A binder for this site on holo-[acyl-carrier-protein] synthase from Bacillales has to satisfy two kinds of chemistry at once. The target offers hydrophobic side chains that favor burial, but among them lie arginines and acidic residues that need either water or a polar partner.

Target sequence: MIKGIGLDMIDLERVKQVVEKNPRFIERVLTEKEIKQFEKYEGNRKIEFLAGRFAAKEAYAKANGTGFGKHLSFTDVEILQVEDGRPHVTLPVKSGENVFVSITHTARSAAAQVIIEI

The starting binder is a 122-residue nanobody: EVQLVESGGGLVQPGGSLRLSCAASGFTFRSYWMSWVRQAPGKGLEWVADIGNIRNPKYYVDSVKGRFTISRDNAKKSLYLQMNSLRAEDTAVYYCARLARPSLDGDHIDHRGQGTLVTVSS

Structure prediction before any mutation:
């Protein structure tokens, strides 16, 4: 049974601009393990990774039905790339829930979808 | 409800030291970036320092670098500011503040305490 669905899309240039103005944005969005993956990329691939994770975490908050705030922050959601290259939601862990994520991008945008299944 | 309660202010001579504390409650403290801001008499709010929640990165306004140290204790849900080599221009009400969630429009404070007065005077 589907608990919720979330979708988010973001402009890559907006993400690039915020990182240039405020490099702290990276640490505000990404978990420690995500930063380790982020640091392996260079150039535009870093922006694509960060934008994809931002969009996926927004999509998670929408699917969860609570948004971000008092009980959920960006760093409470963790999405790691596994051996086959696909992203997986590794945090939070909730008993009885299965969480699925898909992330894509074009030259200009990143988009993500999250489905939470009970 | 979110509560931020500052303490440790007082009167101190130039060159002296104070340690400010902030007790936090009503939210998941470890998940938020925290900040100290200050307001000198008759002036606007000035950002002083930030501390992050991952690896605790620390950022300071130039005028306090090398003199002030921000720190946090997540187990005690507490934020601290160690102020050394105090100067008359550091006289202000100091506020403990919580940064709102990250935004593409920049950072802002979504909660602030009532403040603690620091007076640096001979």
């Amino acid at each position: 049974m589907i608990k919720g669905i979330g979708l988010d899309m973001i402009d890559l240039e907006r993400v690039k601009q915020v990182v240039e103005k405020n490099p702290r944005f990276i640490e505000r969005v990404l978990t420690e393990k995500e930063i380790k993956q982020f640091e392996k990329y260079e150039g535009n691939r870093k922006i694509e990774f960060l934008a994809g994770r931002f969009a996926a975490k927004e999509a998670y908050a929408k699917a969860n039905g609570t948004g971000f705030g008092k009980h959920l922050s960006f760093t409470d959601v963790e999405i790691l790339q596994v051996e086959d290259g696909r992203p997986h939601v590794t945090l939070p862990v909730k008993s009885g829930e299965n969480v699925f994520v898909s992330i894509t991008h074009t030259a200009r945008s990143a988009a993500a979808q999250v489905i939470i299944e009970i | 409800e979110v509560q931020l309660v500052e303490s440790g202010g007082g009167l101190v001579q130039p060159g002296g030291s104070l340690r400010l504390s902030c007790a936090a409650s009503g939210f998941t403290f470890r998940s938020y970036w925290m900040s100290w801001v200050r307001q000198a008499p008759g002036k606007g709010l000035e950002w002083v320092a930030d501390i992050g929640n991952i690896r605790n990165p620390k950022y300071y306004v130039d005028s306090v670098k090398g003199r002030f140290t921000i720190s946090r204790d997540n187990a005690k849900k507490s934020l601290y500011l160690q102020m050394n080599s105090l100067r008359a221009e550091d006289t202000a009400v100091y506020y403990c503040a919580r940064l709102a969630r990250p935004s593409l429009d920049g950072d802002h404070i979504d909660h602030r305490g009532q403040g603690t007065l620091v007076t640096v005077s001979s």

Every structure and binding outcome here is a prediction from a modeled interface, and none is measured. Numbering is sequential along each chain and follows no antibody scheme.

At the start, the binder's CDR3 loop sets P102 and L104 against a hydrophobic patch that includes target F25, V29 and F54. CDR2 faces the charged target residues R24, E27 and E32, while CDR1 reaches the target loop around G69. Each step makes a substitution in the template, meaning the best design so far.

## Step 1: S31Y

On the matter of S31Y, predicted binding is essentially unaffected. In CDR1, serine only grazes target S73 and D76, whereas tyrosine lies along K70 through S73, meets D76 and hydrogen-bonds to the H71 backbone. Binder N53, however, loses its hydrogen bond to target T75, which may offset the gain. The template keeps serine.

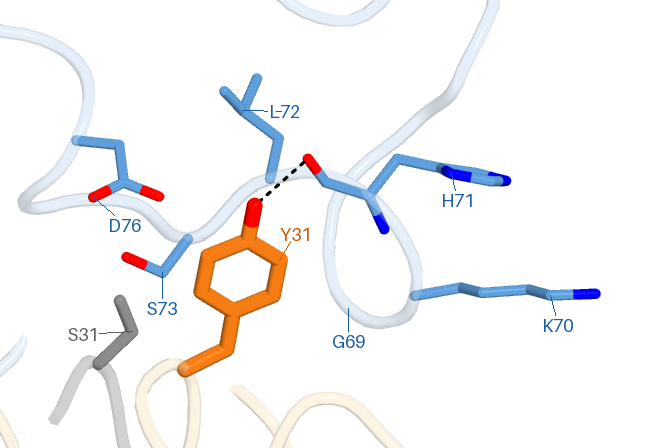
S31Y beside target G69 through S73 and D76, with the old side chain gray, the new one orange and target residues blue. Each close-up shows one of several predicted models, with close polar atoms joined by dashes; the text goes by what most predictions agree on, which may be fewer bonds.

## Step 2: L104Y

L104Y is likely a setback. This CDR3 leucine nestles among target I10, R14, V15, F25 and F54. Tyrosine reaches V18 but gives up V15 and F25, suggesting that a flat, polar-tipped ring fits the patch less well. Leucine stays.

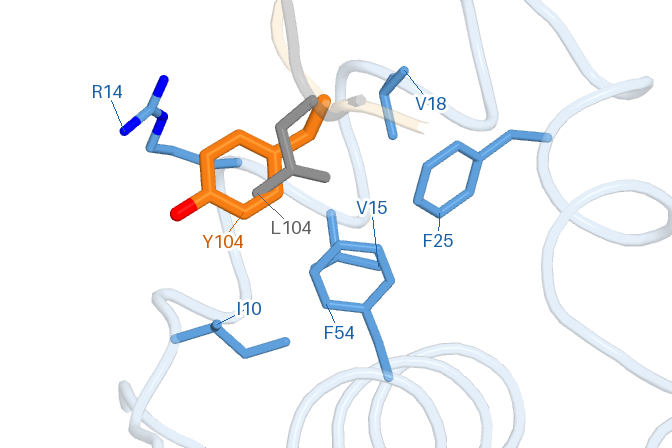
L104Y with target I10, R14, V15, V18, F25 and F54.

## Step 3: R101L

The R101L variant is predicted to bind the target about equally, and is not kept. CDR3 loses its salt bridge to target E58, but leucine retains F68 and adds G69 and S73. Elsewhere, binder T28 gains a hydrogen bond to the target K70 backbone, and binder L104 leaves target V15. These changes may roughly cancel.

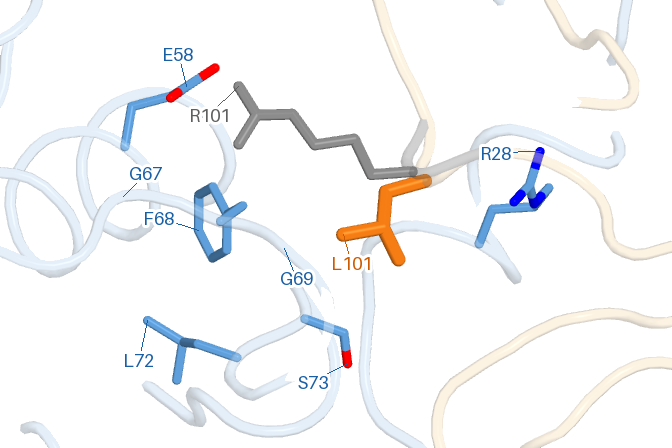
R101L with target E58, F68, G69 and S73.

## Step 4: P102L

The computed verdict on P102L is greatly reduced binding. Proline in CDR3 sits against target F25, R28, V29 and F74. The leucine variant cannot be placed reliably, so there are no new contacts to interpret. A larger side chain may not fit, or the loop may need proline's rigidity. Proline remains.

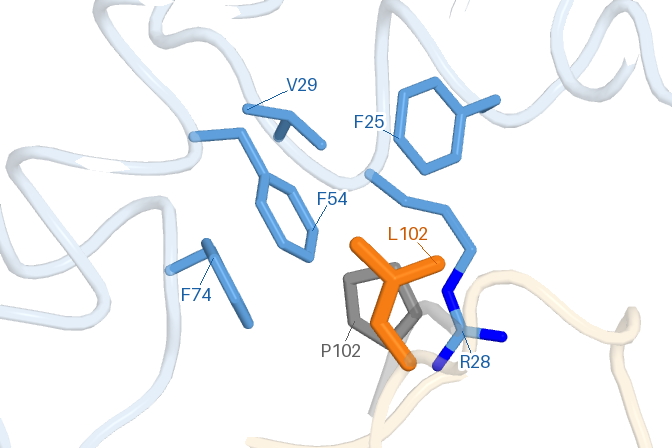
P102L with target F25, R28, V29, F54 and F74.

## Step 5: R101G

The modeled outcome of R101G is no real change in binding to the target. Glycine gives up the salt bridge to target E58 and the contact with F68, and merely brushes R28. The template is unchanged, but since the whole side chain can go, arginine probably contributes little on balance.

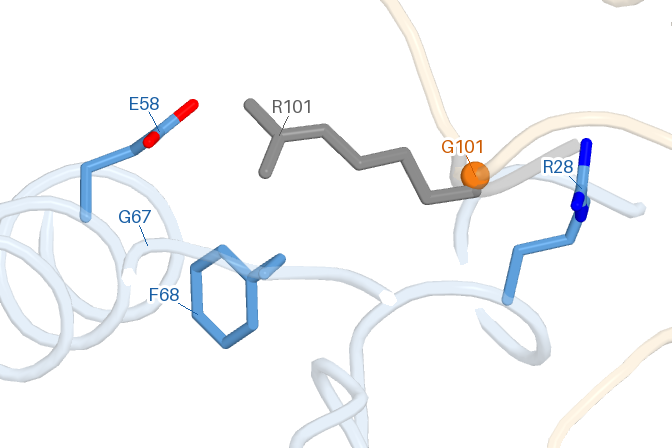
R101G with target R28, E58, G67 and F68.

## Step 6: L99D

Where L99D is made, this binder's predicted affinity slips. Like the CDR3 leucine it replaces, aspartate touches target R28, and it adds a salt bridge. Yet binder D107 stops resting against that arginine, and binder Y59 loses its hydrogen bond to target E27. The extra charge may disturb an already satisfied polar network, and it is not kept.

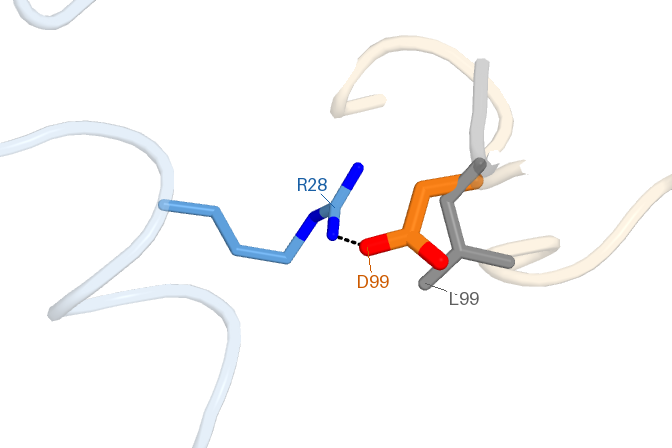
L99D beside target R28.

## Step 7: L104P

With L104P, predicted binding is about the same. Proline holds target I10, R14 and F54 but lets go of V15 and F25. The contacts do not explain why this costs so little, though a stiffer CDR3 might compensate. The template retains leucine.

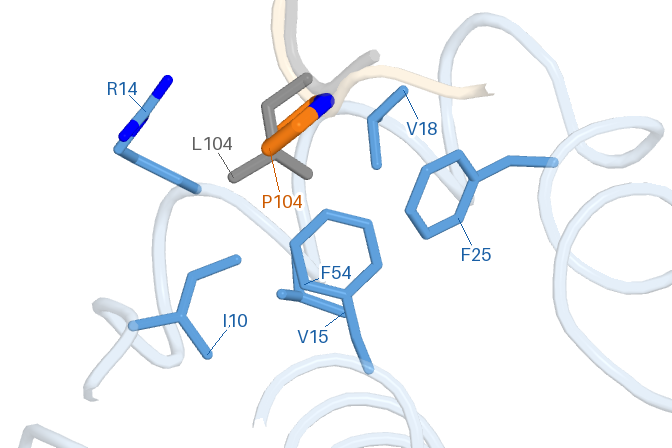
L104P among target I10, R14, V15, F25 and F54.

## Step 8: R30K

R30K is likely a wash. In this template, neither arginine nor lysine at this CDR1 position makes a lasting contact with the target. The positive charge is also conserved, so the interface presumably sees little difference. Arginine stays.

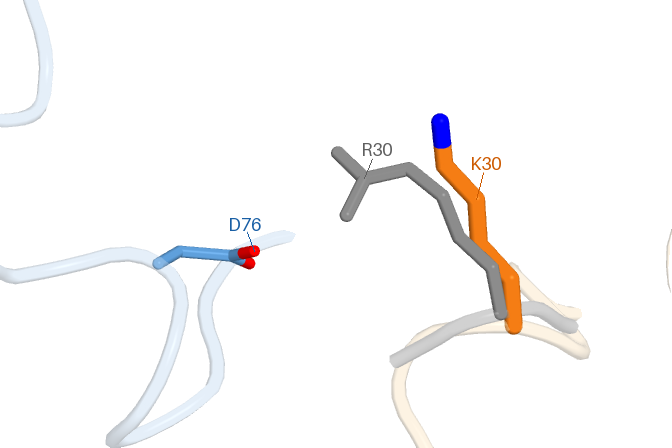
R30K with target D76.

## Step 9: Y59Q

The Y59Q variant is expected to bind about as well as the template, which stands. In CDR2, tyrosine leans on target R24 and hydrogen-bonds to E27, while glutamine hydrogen-bonds to R24 instead. This charged surface seems to accept either polar arrangement.

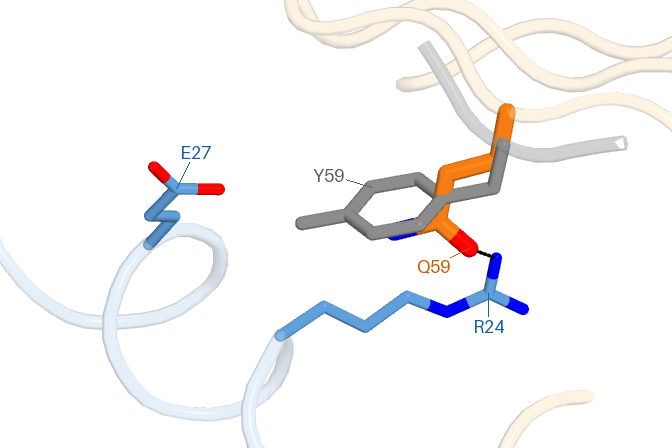
Y59Q beside target R24 and E27.

## Step 10: S31L

The verdict on S31L is improved predicted binding. Where serine only skims target S73 and D76, leucine settles against H71, L72 and S73, and binder T28 gains a hydrogen bond to the target K70 backbone. Unlike tyrosine, leucine covers this loop without costing binder N53 its hydrogen bond, which may explain the difference. S31L enters the template.

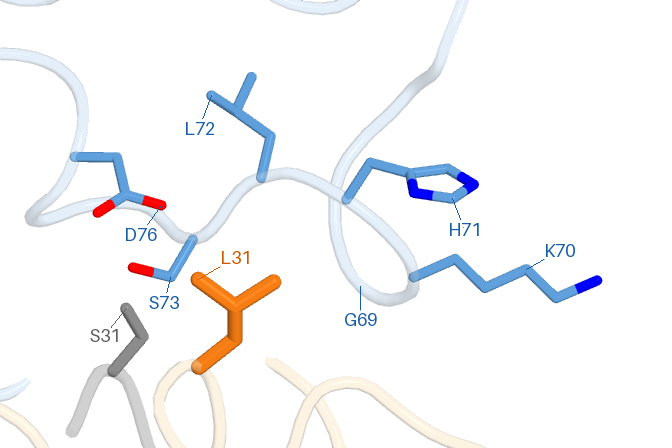
S31L with target K70, H71, L72, S73 and D76.

## Step 11: D50N

The predicted outcome of D50N is no real change in binding. The CDR2 aspartate forms a salt bridge with target R24, which neutral asparagine hardly reaches. The bridge may earn little more than the cost of stripping water from its charges. Aspartate is retained.

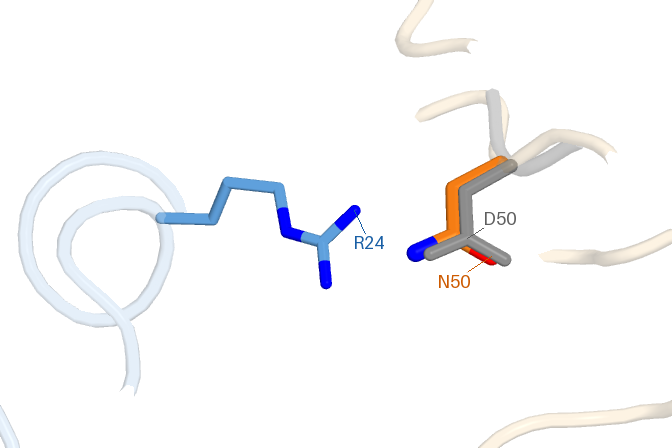
D50N beside target R24.

## Step 12: R101W

Where R101W is made, modeled affinity slips. In the current template, arginine pairs with target E58 and touches F68 and F74, while tryptophan lies against F68, G69 and S73. Leucine reaches those same residues without penalty in step 3, albeit in the earlier template, so the indole's bulk may be the trouble. The substitution is dropped.

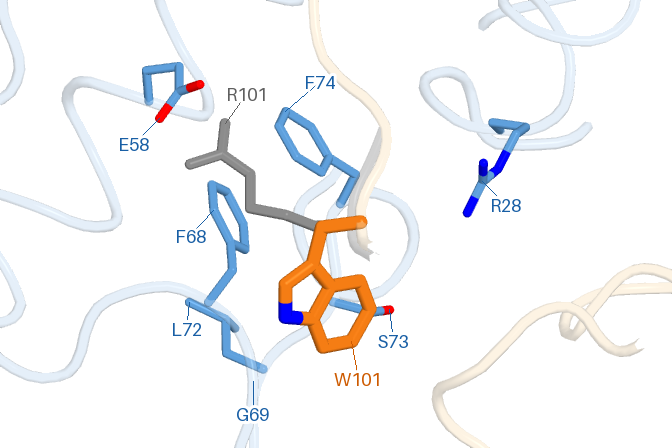
R101W with target E58, F68, G69, S73 and F74.

## Step 13: L104I

On the matter of L104I, predicted binding suffers. Isoleucine keeps target I10, R14 and F54 but loses V15 and F25. Binder W47 gains contact with target R24, while binder L31 leaves target S73 and binder R30 loses the salt bridge it makes to target D76 in this template. Branching closer to the backbone apparently fits less well, so leucine stays.

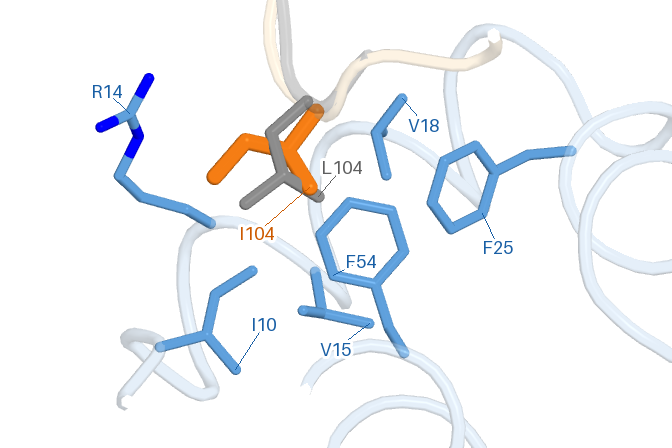
L104I among target I10, R14, V15, F25 and F54.

## Step 14: D50L

D50L is likely a wash, and is not carried forward. Leucine replaces the salt bridge to target R24 with nonpolar contact, and binder D107 picks up a bridge to that arginine. Together with D50N, this suggests that binder position 50 does not need a charge.

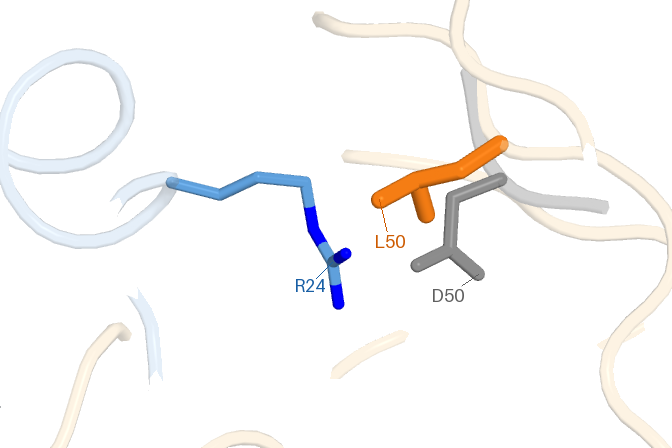
D50L beside target R24.

## Step 15: P102V

The P102V variant is predicted to bind the target worse. Valine meets the same target residues as proline: F25, R28, V29 and F74. Around it, binder R101 loses target F74, binder L104 shifts from target V15 to V18, and binder N53 gains a hydrogen bond to target S73. Read alongside P102L, this suggests that proline supplies a particular shape as well as nonpolar surface. It stays.

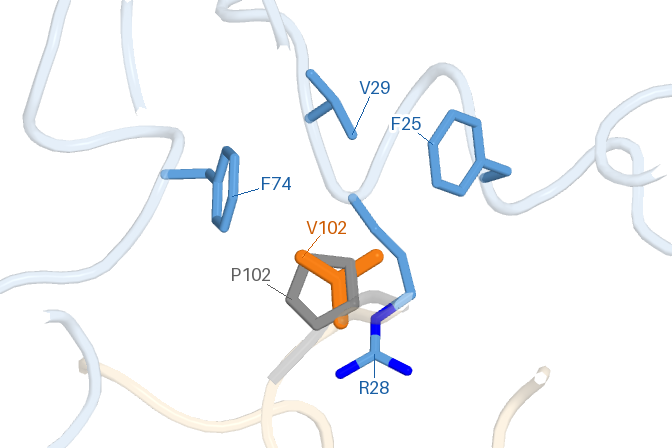
P102V with target F25, R28, V29 and F74.

## Step 16: L104M

The computed verdict on L104M is reduced binding. Methionine keeps all of leucine's partners, adds target V18 and makes a backbone hydrogen bond to target R14, so the contacts do not explain the loss. Ordering a more flexible side chain may carry a cost. The template keeps leucine.

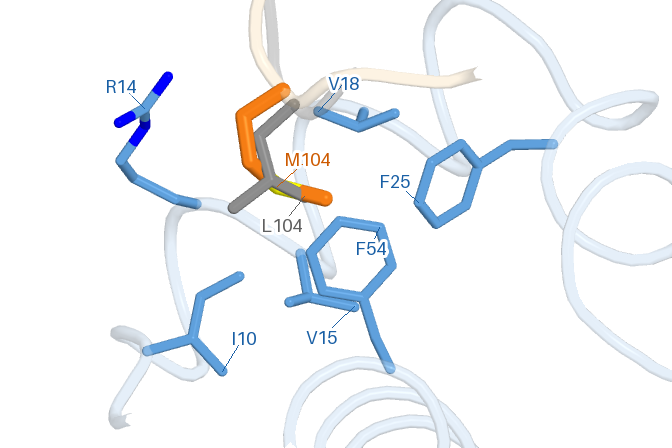
L104M among target I10, R14, V15, V18, F25 and F54.

## Step 17: R101P

The outcome of R101P is a predicted gain in binding to the target. Proline keeps target F68 but gives up E58 and F74. Binder T28, R30 and L31 also lose their links to target K70, D76 and S73, respectively. Lost contacts do not account for a gain, but proline next to binder P102 may hold CDR3 in its bound shape. R101P joins the template.

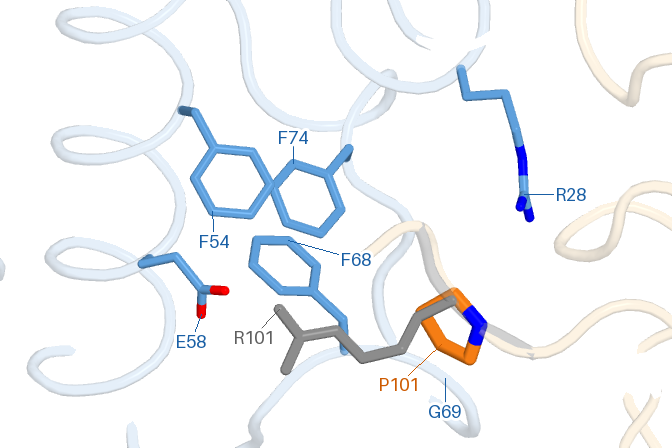
R101P with target E58, F68, G69 and F74.

## Step 18: I54P

Where I54P is made, this binder's predicted affinity climbs. The CDR2 isoleucine rests on target T75, which proline only grazes, while binder R30 regains its salt bridge to target D76. The benefit may therefore be indirect, arising from a firmer CDR2 or a small shift in how the binder sits. I54P is kept.

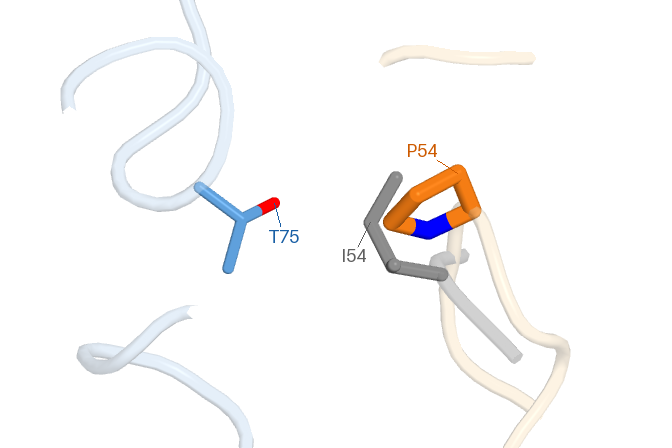
I54P beside target T75.

## The resulting design

The best design overall is S31L/I54P/R101P. It has a confidently modeled interface and is predicted to bind far better than the starting nanobody.

Final sequence: EVQLVESGGGLVQPGGSLRLSCAASGFTFRLYWMSWVRQAPGKGLEWVADIGNPRNPKYYVDSVKGRFTISRDNAKKSLYLQMNSLRAEDTAVYYCARLAPPSLDGDHIDHRGQGTLVTVSS

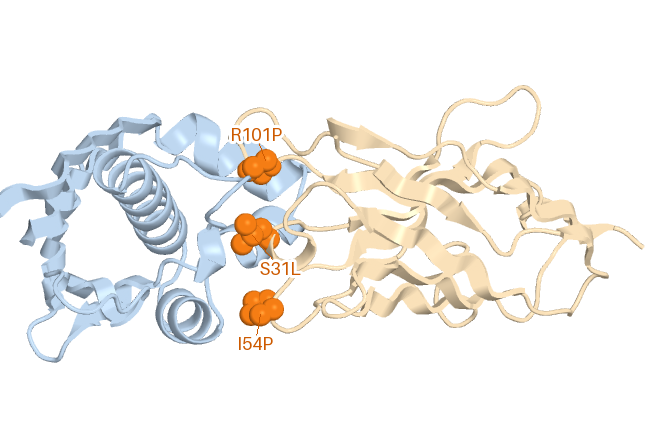
The whole final complex, with the target pale blue, the binder pale orange and the side chains of S31L/I54P/R101P as orange spheres.

## What this target wants

The predictions favor a closely fitted, nonpolar CDR3. Binder P102 lies against target F25, R28, V29 and F74, and binder L104 against target I10, R14, V15, F25 and F54. Of the replacements tried at 104, only proline matches leucine. The predictions also favor leucine at binder position 31, beside target H71, and proline at positions 54 and 101, probably for loop shape.

Around this core, the target's charges find partners. Binder W33 and L99 rest against target R28, which also bonds to binder D107 and the A100 backbone. Binder D105, R55 and R30 pair with target R14, E32 and D76, respectively, though most of this polar network is untested by substitution. Binder position 50 tolerates asparagine or leucine, and position 59 tolerates glutamine.

In the binder, the predictions argue against leucine or valine at 102, tyrosine, isoleucine or methionine at 104, tryptophan at 101 and aspartate at 99. An added contact or salt bridge is a poor guide here, and side-chain shape and backbone restraint appear to matter more.